The target was the bacterial RNA-binding protein KhpA, with this sequence: MKSLTEYIARSLVEHPDEVDVREYRHGGRVTLELQVAKDDMGRVIGKGGRVANAIRNLLRVTAEREGLQVTLDVIEP

The starting binder was an antibody Fv with these heavy and light chains: VH: QVQLQQWGAGLLKPSETLSLTCAVYGGSMSNGYWSWIRQPPGKGLEWIGEINYRGGTSYNPSLKSRVTMSVDTSKNQFSLKVSSVTAADTAVYFCARHGVRTADTYVWGKGTTVTVSS VL: QSVLTQPPSASGTPGQRVSISCSGSSSNAGIDNVWWYQQLPGTAPKLLIFYSKKRPSGVPDRFSGSKSGTSASLAISGLRSEDEADYYCAARLQSDNVTVFGTGTKVTVL

In silico complex, binder last:
Amino acid sequence: MKSLTEYIARSLVEHPDEVDVREYRHGGRVTLELQVAKDDMGRVIGKGGRVANAIRNLLRVTAEREGLQVTLDVIEP
Amino acid sequence: QVQLQQWGAGLLKPSETLSLTCAVYGGSMSNGYWSWIRQPPGKGLEWIGEINYRGGTSYNPSLKSRVTMSVDTSKNQFSLKVSSVTAADTAVYFCARHGVRTADTYVWGKGTTVTVSS
Amino acid sequence: QSVLTQPPSASGTPGQRVSISCSGSSSNAGIDNVWWYQQLPGTAPKLLIFYSKKRPSGVPDRFSGSKSGTSASLAISGLRSEDEADYYCAARLQSDNVTVFGTGTKVTVL
Repeated sequence: MKSLTEYIARSLVEHPDEVDVREYRHGGRVTLELQVAKDDMGRVIGKGGRVANAIRNLLRVTAEREGLQVTLDVIEP
Repeated sequence: QVQLQQWGAGLLKPSETLSLTCAVYGGSMSNGYWSWIRQPPGKGLEWIGEINYRGGTSYNPSLKSRVTMSVDTSKNQFSLKVSSVTAADTAVYFCARHGVRTADTYVWGKGTTVTVSS
Repeated sequence: QSVLTQPPSASGTPGQRVSISCSGSSSNAGIDNVWWYQQLPGTAPKLLIFYSKKRPSGVPDRFSGSKSGTSASLAISGLRSEDEADYYCAARLQSDNVTVFGTGTKVTVL
């Protein structure tokens, strides 16, 4: 799930070398924390949060195949 | 500007538990990642682990069985415990904040010398 | 665990250019972004370079970083006596949330 998030975010941003994804697991829950460059925040969130929510939907499908719950947080700088 | 102040017992006997605390001033723990790094005398830096403000941890695999980190957001502090210490755990221990966006978010404590006696 | 290998030492005379490499220990371990730290004797490390090539405010532009494949490099141009210190690279492994420090390089100014 971390690698999928990294791949997508790097494809969307102007500064792919500043993409950082951290994965934390606690039981059946996985939390992904995404950081991007300040001027890339709009690219990963999108209008009305639509890009971030699309990423969350992909992660949810992947997590369900493994019996896990996933949360994606886009961390503000 | 974030500042770190660290403390804990500096002299231990073998088999005891090392316990160190780092207080965060001038910023919230929700902004950054909070780590412990150690440096044995005359040797290089060894990353011990990191913790976020929600208590999520990542540890050095070689130390993971003996290491526990914790966070207390009400006190704006994070802590390290290393169980079953030996002489190999003698080092200067640093707490640190690392951020992602700007260099002023990368802050180190001054270090705490920990000695494990024979 | 993966190791970031640095030369144990490097030296130069004032005004020369010194480069320090930082390389991954295996073809299966990717290095994404690299941080460089300077440690003066008896002090905590100080950040010199973040995200492989960005320089913090207050760090002279004679310090520069680069990355290629599984390796990274710190260059010190116009070497000065005050640059005599230990230098460490650090990276996060692409496979997990683990940070690894390099083995360290002592820079001596002759």

The site centred on target strands bearing Asp20, Arg22, Tyr24, His26, Thr31, Glu33, Gln35 and Asp73. Loops contributed Asp17 to Val19, Val36 and Ile75 to Pro77, while helical residues included Lys2, Glu6 and Arg10. Binder residues are marked heavy or light and numbered sequentially along each chain; unmarked residues belong to the target. All structures and outcomes were computed, and none has experimental support.

The first variant combined heavy T57Y in CDR-H2 with heavy R101Y in CDR-H3. The starting design, the first incumbent, could not be placed reliably on the target, so its contacts were unknown. The predicted verdict was neutral, and neither mutation was kept. Heavy Tyr57 lay against Arg25, their backbones hydrogen bonded, and heavy Tyr101 rested on Pro77, with no evident net benefit.

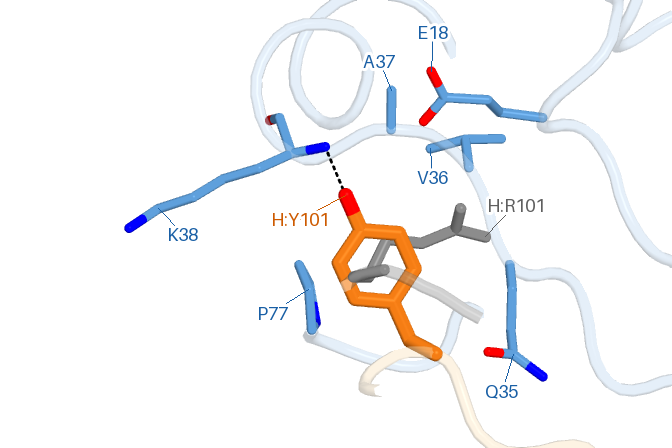
Heavy R101Y near target Gln35, Val36, Lys38 and Pro77, with the old side chain gray, the new one orange and target residues blue. Throughout, dashed lines are the polar contacts of just the one model drawn; the text counts only contacts that most of the models share.

Heavy N52L in CDR-H2 was paired with light R92D in CDR-L3, removing an amide and reversing a charge. The modelled interface was likely worse than the incumbent's. This variant also lacked a dependable pose, and the loss could not be assigned to either mutation.

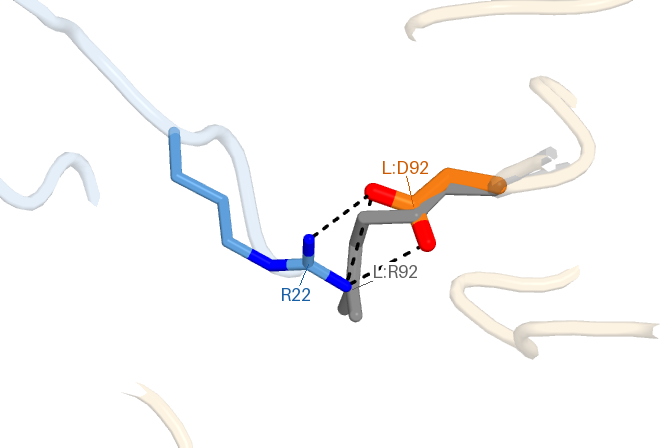
Light R92D near target Arg22, with the old binder laid onto the new pose.

Light K53R exchanged one positive side chain for another in CDR-L2. The predicted interaction was undisturbed, and the incumbent stayed. Light Arg53 only grazed Asp17, and the conserved charge may explain why little changed.

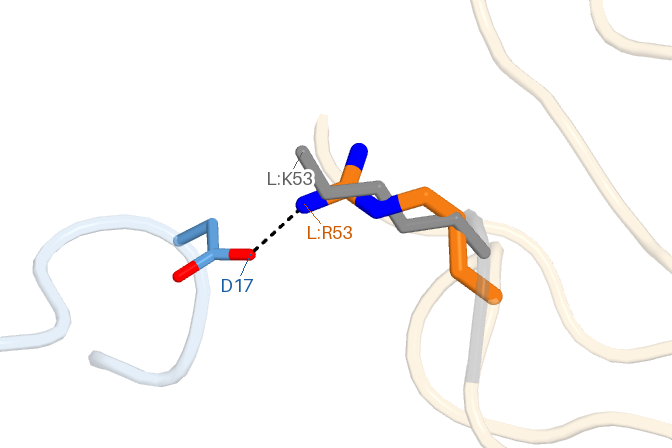
Light K53R with target Asp17.

Heavy R54Y and light K54Q together removed a positive charge from the second CDR of each chain. Their predicted effect was to weaken binding. No reliable placement emerged; losing two cations could be costly at an acid-rich site, but their contributions were not separated.

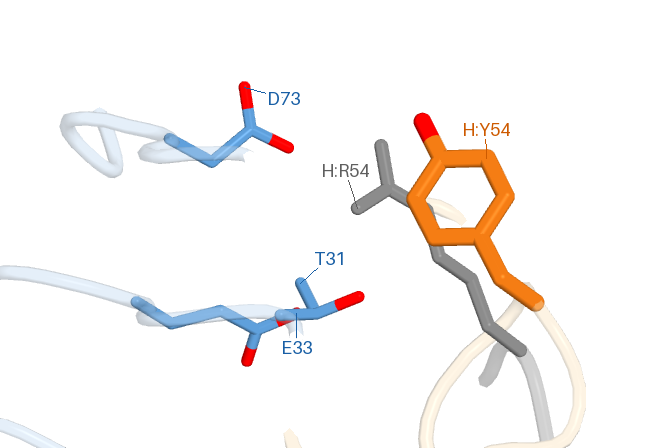
Heavy R54Y with target Thr31, Glu33 and Asp73.

Light R92L replaced the CDR-L3 arginine with a branched hydrophobic residue. Against the incumbent, the variant lost on predicted affinity. Its pose remained uncertain, so no particular contact explained the result.

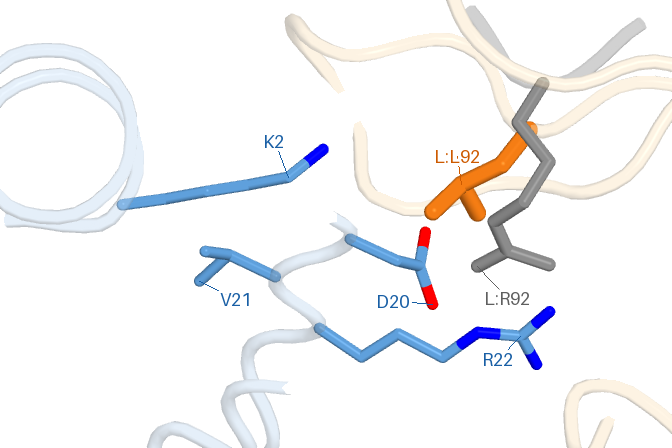
Light R92L with target Lys2, Asp20, Val21 and Arg22.

Light R92E put a carboxylate at the same position. Modelled association was disfavored relative to the incumbent, again without a trustworthy pose. Since neutral and acidic replacements both lost ground, the arginine's positive charge or reach probably mattered.

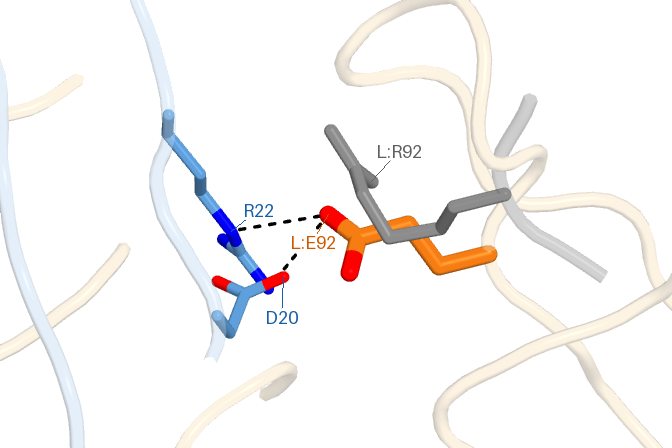
Light R92E with target Asp20 and Arg22.

Light Q94D replaced an amide with a shorter, acidic side chain farther along CDR-L3. The computed verdict was neutral, and the mutation was set aside. The binding geometry stayed unresolved, leaving no contacts to interpret.

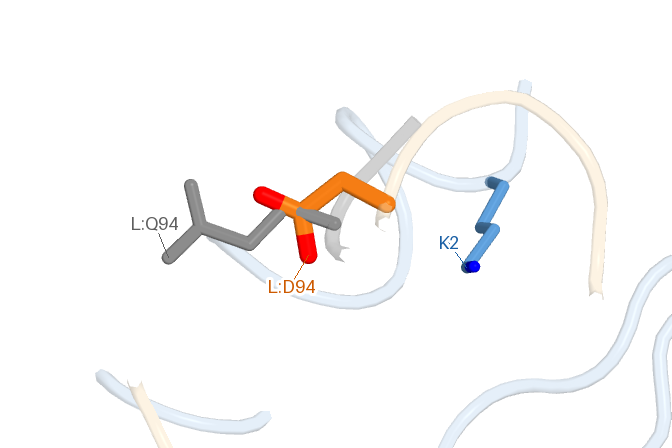
Light Q94D with target Lys2.

Light S52N exchanged a small hydroxyl side chain for an amide in CDR-L2. The predicted interface was likely better than the incumbent's, and the mutation was carried forward. The binder could now be placed, with light Asn52 just brushing Asp17. The longer polar side chain may suit this acidic loop, although so faint a contact did not fully explain the gain.

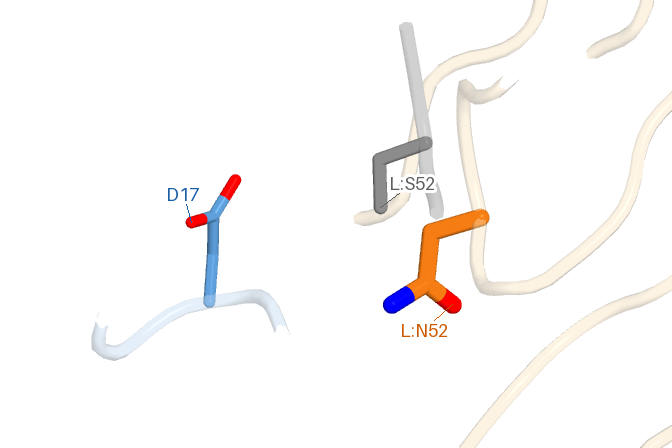
Light S52N with target Asp17.

Light R92W was made in the new incumbent, where light Arg92 lay against Arg22 despite their shared charge. The mutation severely undermined the predicted interaction, and a reliable pose was lost. Removing an apparent repulsion was therefore not enough: as the earlier replacements suggested, the arginine probably supplied useful charge or reach.

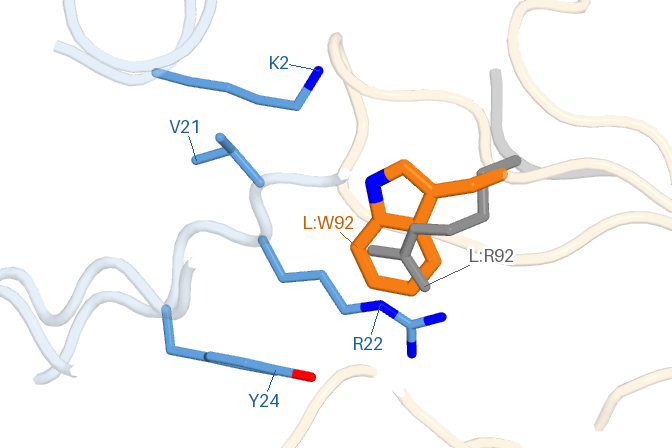
Light R92W with target Lys2, Val21, Arg22 and Tyr24, the variant laid onto the earlier design's pose.

Light K54Y replaced a lysine that rested on Glu18 and formed a salt bridge with it. The expected effect was to weaken binding greatly. The variant could not be placed with confidence, plausibly because a neutral ring could not reproduce the charge pair holding CDR-L2 to the acidic loop.

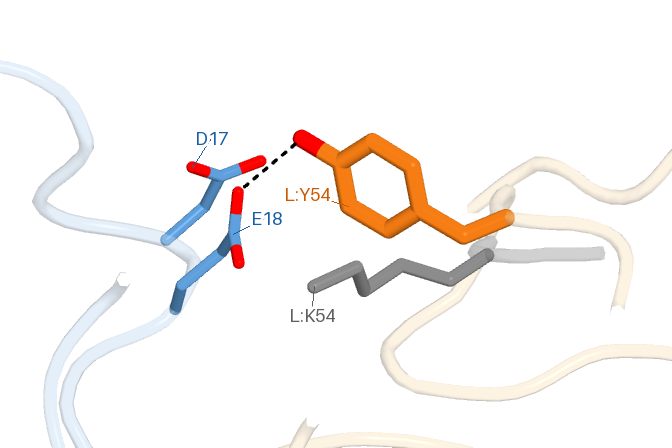
Light K54Y with target Asp17 and Glu18.

Heavy G56F added an aromatic side chain in CDR-H2, where glycine had scarcely reached Tyr24. The variant won on predicted affinity and became the incumbent. Heavy Phe56 packed against Tyr24, His26 and Thr31, probably covering strand surface that glycine left open. Light Arg92 gained a hydrogen bond to the Val21 backbone but approached the positive Lys2. The gains apparently outweighed losing a hydrogen bond between heavy Glu50 and Tyr24 and a salt bridge between heavy Arg54 and Glu33.

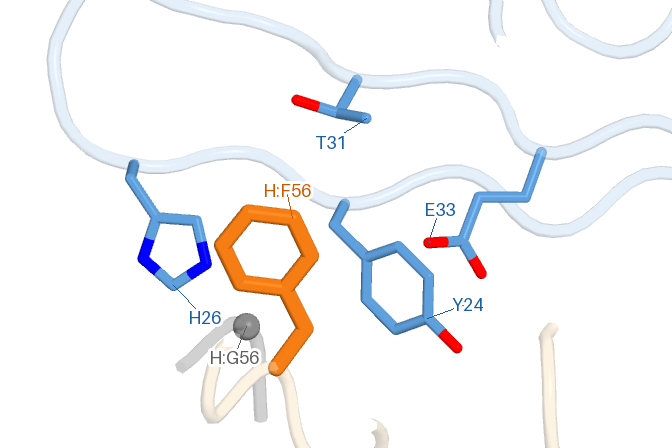
Heavy G56F with target Tyr24, His26, Thr31 and Glu33.

Light N33L in CDR-L1 was combined with light D96T in CDR-L3. The asparagine had skimmed Asp17 through Asp20, and the aspartate had marginal contact with Lys2. Modelled association was strongly favored over the incumbent, and both mutations were kept. Light Leu33 settled against Asp20, while light Thr96 still only grazed Lys2.

Elsewhere, heavy Tyr33 gained packing against Gln35, and the backbones of heavy Gly99 and heavy Arg101 formed hydrogen bonds to Arg22 and Gln35, respectively. Light Asp32 no longer sat near the like-charged Asp20, while light Arg92 lost its Val21 bond and Arg22 packing. The benefit may have come from this wider reseating, and neither mutation could be credited alone.

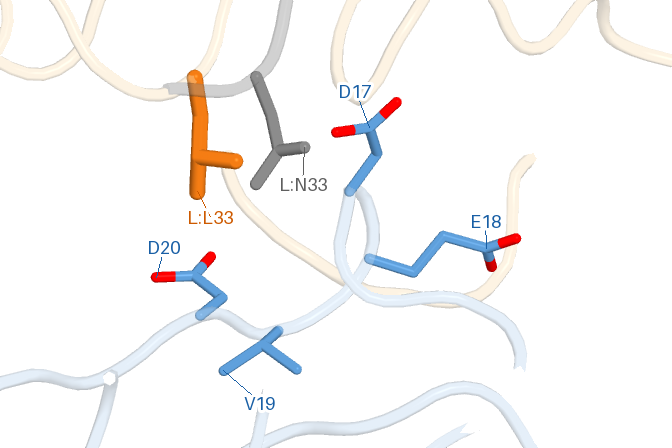
Light N33L with target Asp17, Glu18, Val19 and Asp20.

Heavy N31Q lengthened a CDR-H1 side chain that lay against Ile75 and hydrogen bonded to the Glu76 backbone. The predicted verdict was a loss. Heavy Gln31 made only slight contact with Pro77, and heavy Tyr33 lost its packing against Gln35. The extra methylene probably carried the amide out of bonding position.

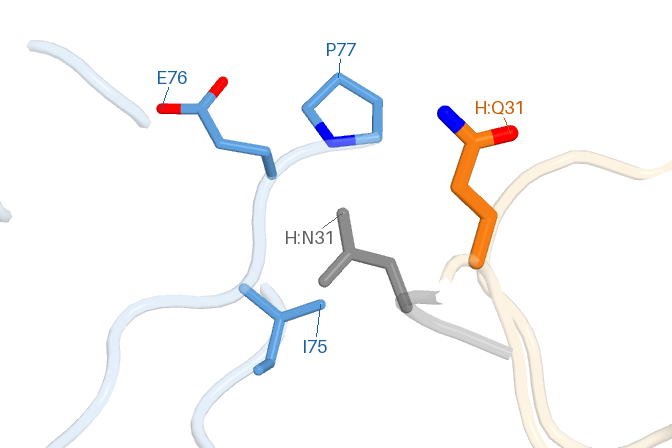
Heavy N31Q with target Ile75, Glu76 and Pro77.

Heavy E50Y and light L33K were tested together. Heavy Glu50, in CDR-H2, had packed against Arg22 in a salt bridge, and light Leu33 had rested on Asp20. The modelled interface was likely far worse than the incumbent's.

Heavy Tyr50 packed and hydrogen bonded with both Arg22 and Tyr24. Light Lys33 kept the Asp20 contact and bonded to the Val19 backbone, but approached Arg10. Heavy Arg101 gained a bond to the Ile75 backbone, whereas heavy Tyr33 lost its Gln35 packing, heavy Gly99 its Arg22 bond and light Tyr51 its Asp20 bond. The new contacts apparently could not offset these losses, the missing salt bridge and the added repulsion.

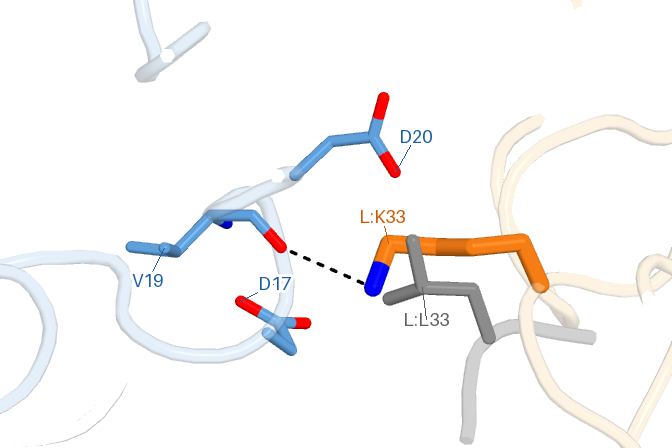
Light L33K in the double variant, with target Asp17, Val19 and Asp20.

Heavy Y33F removed the hydroxyl from a CDR-H1 tyrosine that hydrogen bonded to Glu33 and lay against Arg22 and Gln35. The predicted interaction was badly undermined. Heavy Phe33 retained only the Arg22 packing, and heavy Arg101 lost its backbone bond to Gln35 while gaining contact with Ala37. The hydroxyl probably both satisfied the target carboxylate and positioned the ring.

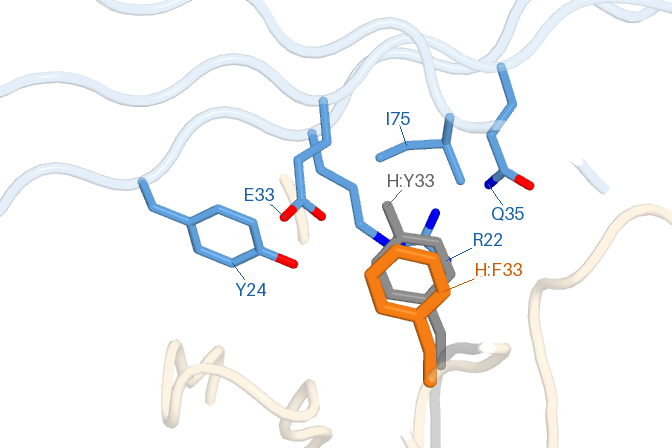
Heavy Y33F with target Arg22, Tyr24, Glu33, Gln35 and Ile75.

Light L33K was then made alone, replacing the leucine beside Asp20. Its computed effect was to weaken binding. The lysine again met Asp20 and bonded to the Val19 backbone, but repulsion from Arg10 may have outweighed this. Light Tyr51 lost its Asp20 packing, and both it and heavy Arg101 lost hydrogen bonds to Gln35. The decline was smaller than in the double variant, suggesting that heavy E50Y had carried its own cost.

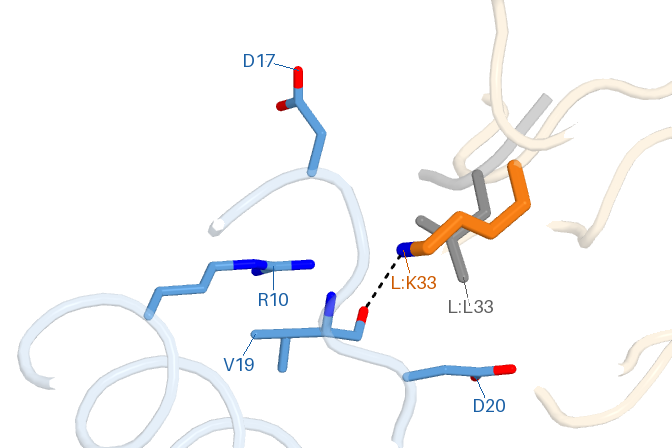
Light L33K with target Arg10, Asp17, Val19 and Asp20.

Light Y51L replaced a CDR-L2 tyrosine that lay across Glu18 and Asp20 and hydrogen bonded to Asp20 and Gln35. Against the incumbent, the variant lost heavily on predicted affinity. Light Leu51 hardly reached Glu18, and light Lys54 lost its packing there. Heavy Tyr33 also lost its packing against Gln35, and heavy Arg101 its backbone bond to that residue. The tyrosine's ring and hydroxyl seemed to support a network spanning both chains.

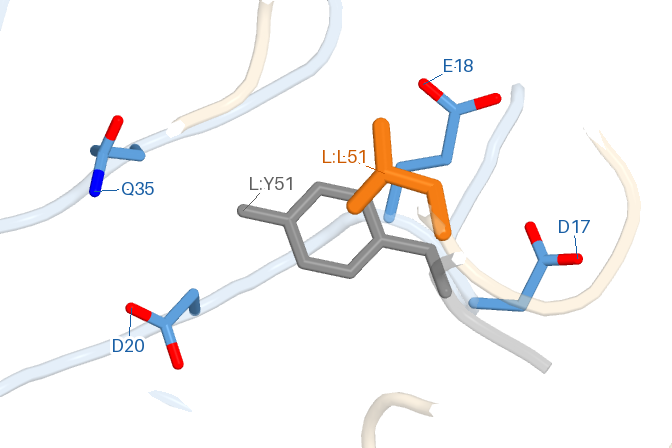
Light Y51L with target Asp17, Glu18, Asp20 and Gln35.

Heavy R101V shortened a CDR-H3 residue that contacted Lys38, Met41 and Pro77, hydrogen bonded to the Val36 backbone and used its own backbone to bond with Gln35. Modelled association was favored over the incumbent, and the mutation was kept. Heavy Val101 preserved the Gln35 bond and packed against Gln35 and Val36, while light Asn52 gained a hydrogen bond to Asp17. A compact, β-branched residue may fit this strand end better, and it avoided a positive charge beside Lys38. Tyrosine had also removed that charge without a gain, though in a different background and alongside another mutation.

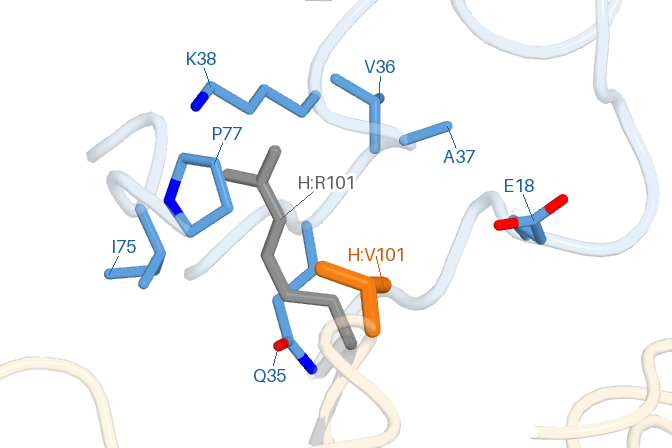
Heavy R101V with target Gln35, Val36, Ala37, Lys38 and Pro77.

The best design overall carried heavy G56F and R101V with light N33L, S52N and D96T. It ranked far above the start and had a confidently predicted interface. Its sequence was: VH: QVQLQQWGAGLLKPSETLSLTCAVYGGSMSNGYWSWIRQPPGKGLEWIGEINYRGFTSYNPSLKSRVTMSVDTSKNQFSLKVSSVTAADTAVYFCARHGVVTADTYVWGKGTTVTVSS VL: QSVLTQPPSASGTPGQRVSISCSGSSSNAGIDLVWWYQQLPGTAPKLLIFYNKKRPSGVPDRFSGSKSGTSASLAISGLRSEDEADYYCAARLQSTNVTVFGTGTKVTVL

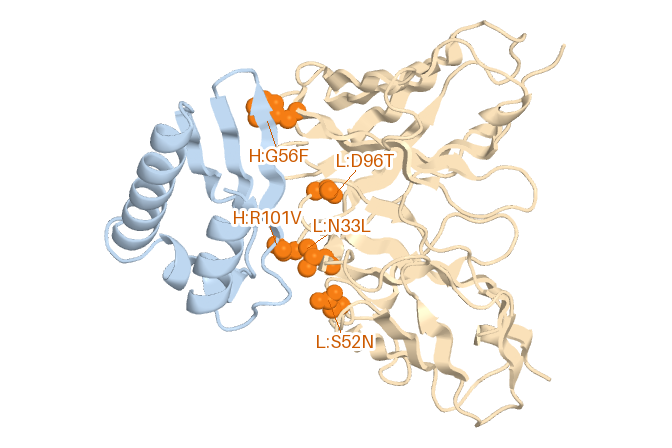
The whole final complex, with the target pale blue, the binder pale orange and side chains that differ from the start as orange spheres.

On the heavy chain, the predictions favored an aromatic ring at position 56 over Tyr24, His26 and Thr31, and a compact valine at 101 with its backbone bonded to Gln35. They also favored a tyrosine at heavy 33 to reach Glu33, a short amide at heavy 31 for the Glu76 backbone and, less directly, a carboxylate at heavy 50 opposite Arg22. In the final model, heavy Asn52 hydrogen bonded to Glu33 and heavy Arg54 formed salt bridges with Glu33 and Asp73, although neither was tested alone.

On the light chain, the predictions favored cations and hydrogen bond donors facing the target's acidic stretch: light Asn52 and a basic residue at light 53 for Asp17, light Lys54 for Glu18, and light Arg92, which ended in a salt bridge with Asp20. Light Tyr51 linked Asp20 to Gln35, and leucine was preferred to lysine at light 33. The changes to avoid, by these predictions, were breaking the charge pairs, replacing either hydrogen bonding tyrosine with a nonpolar residue, lengthening the amide at heavy 31, and bringing positive charge close to Arg10.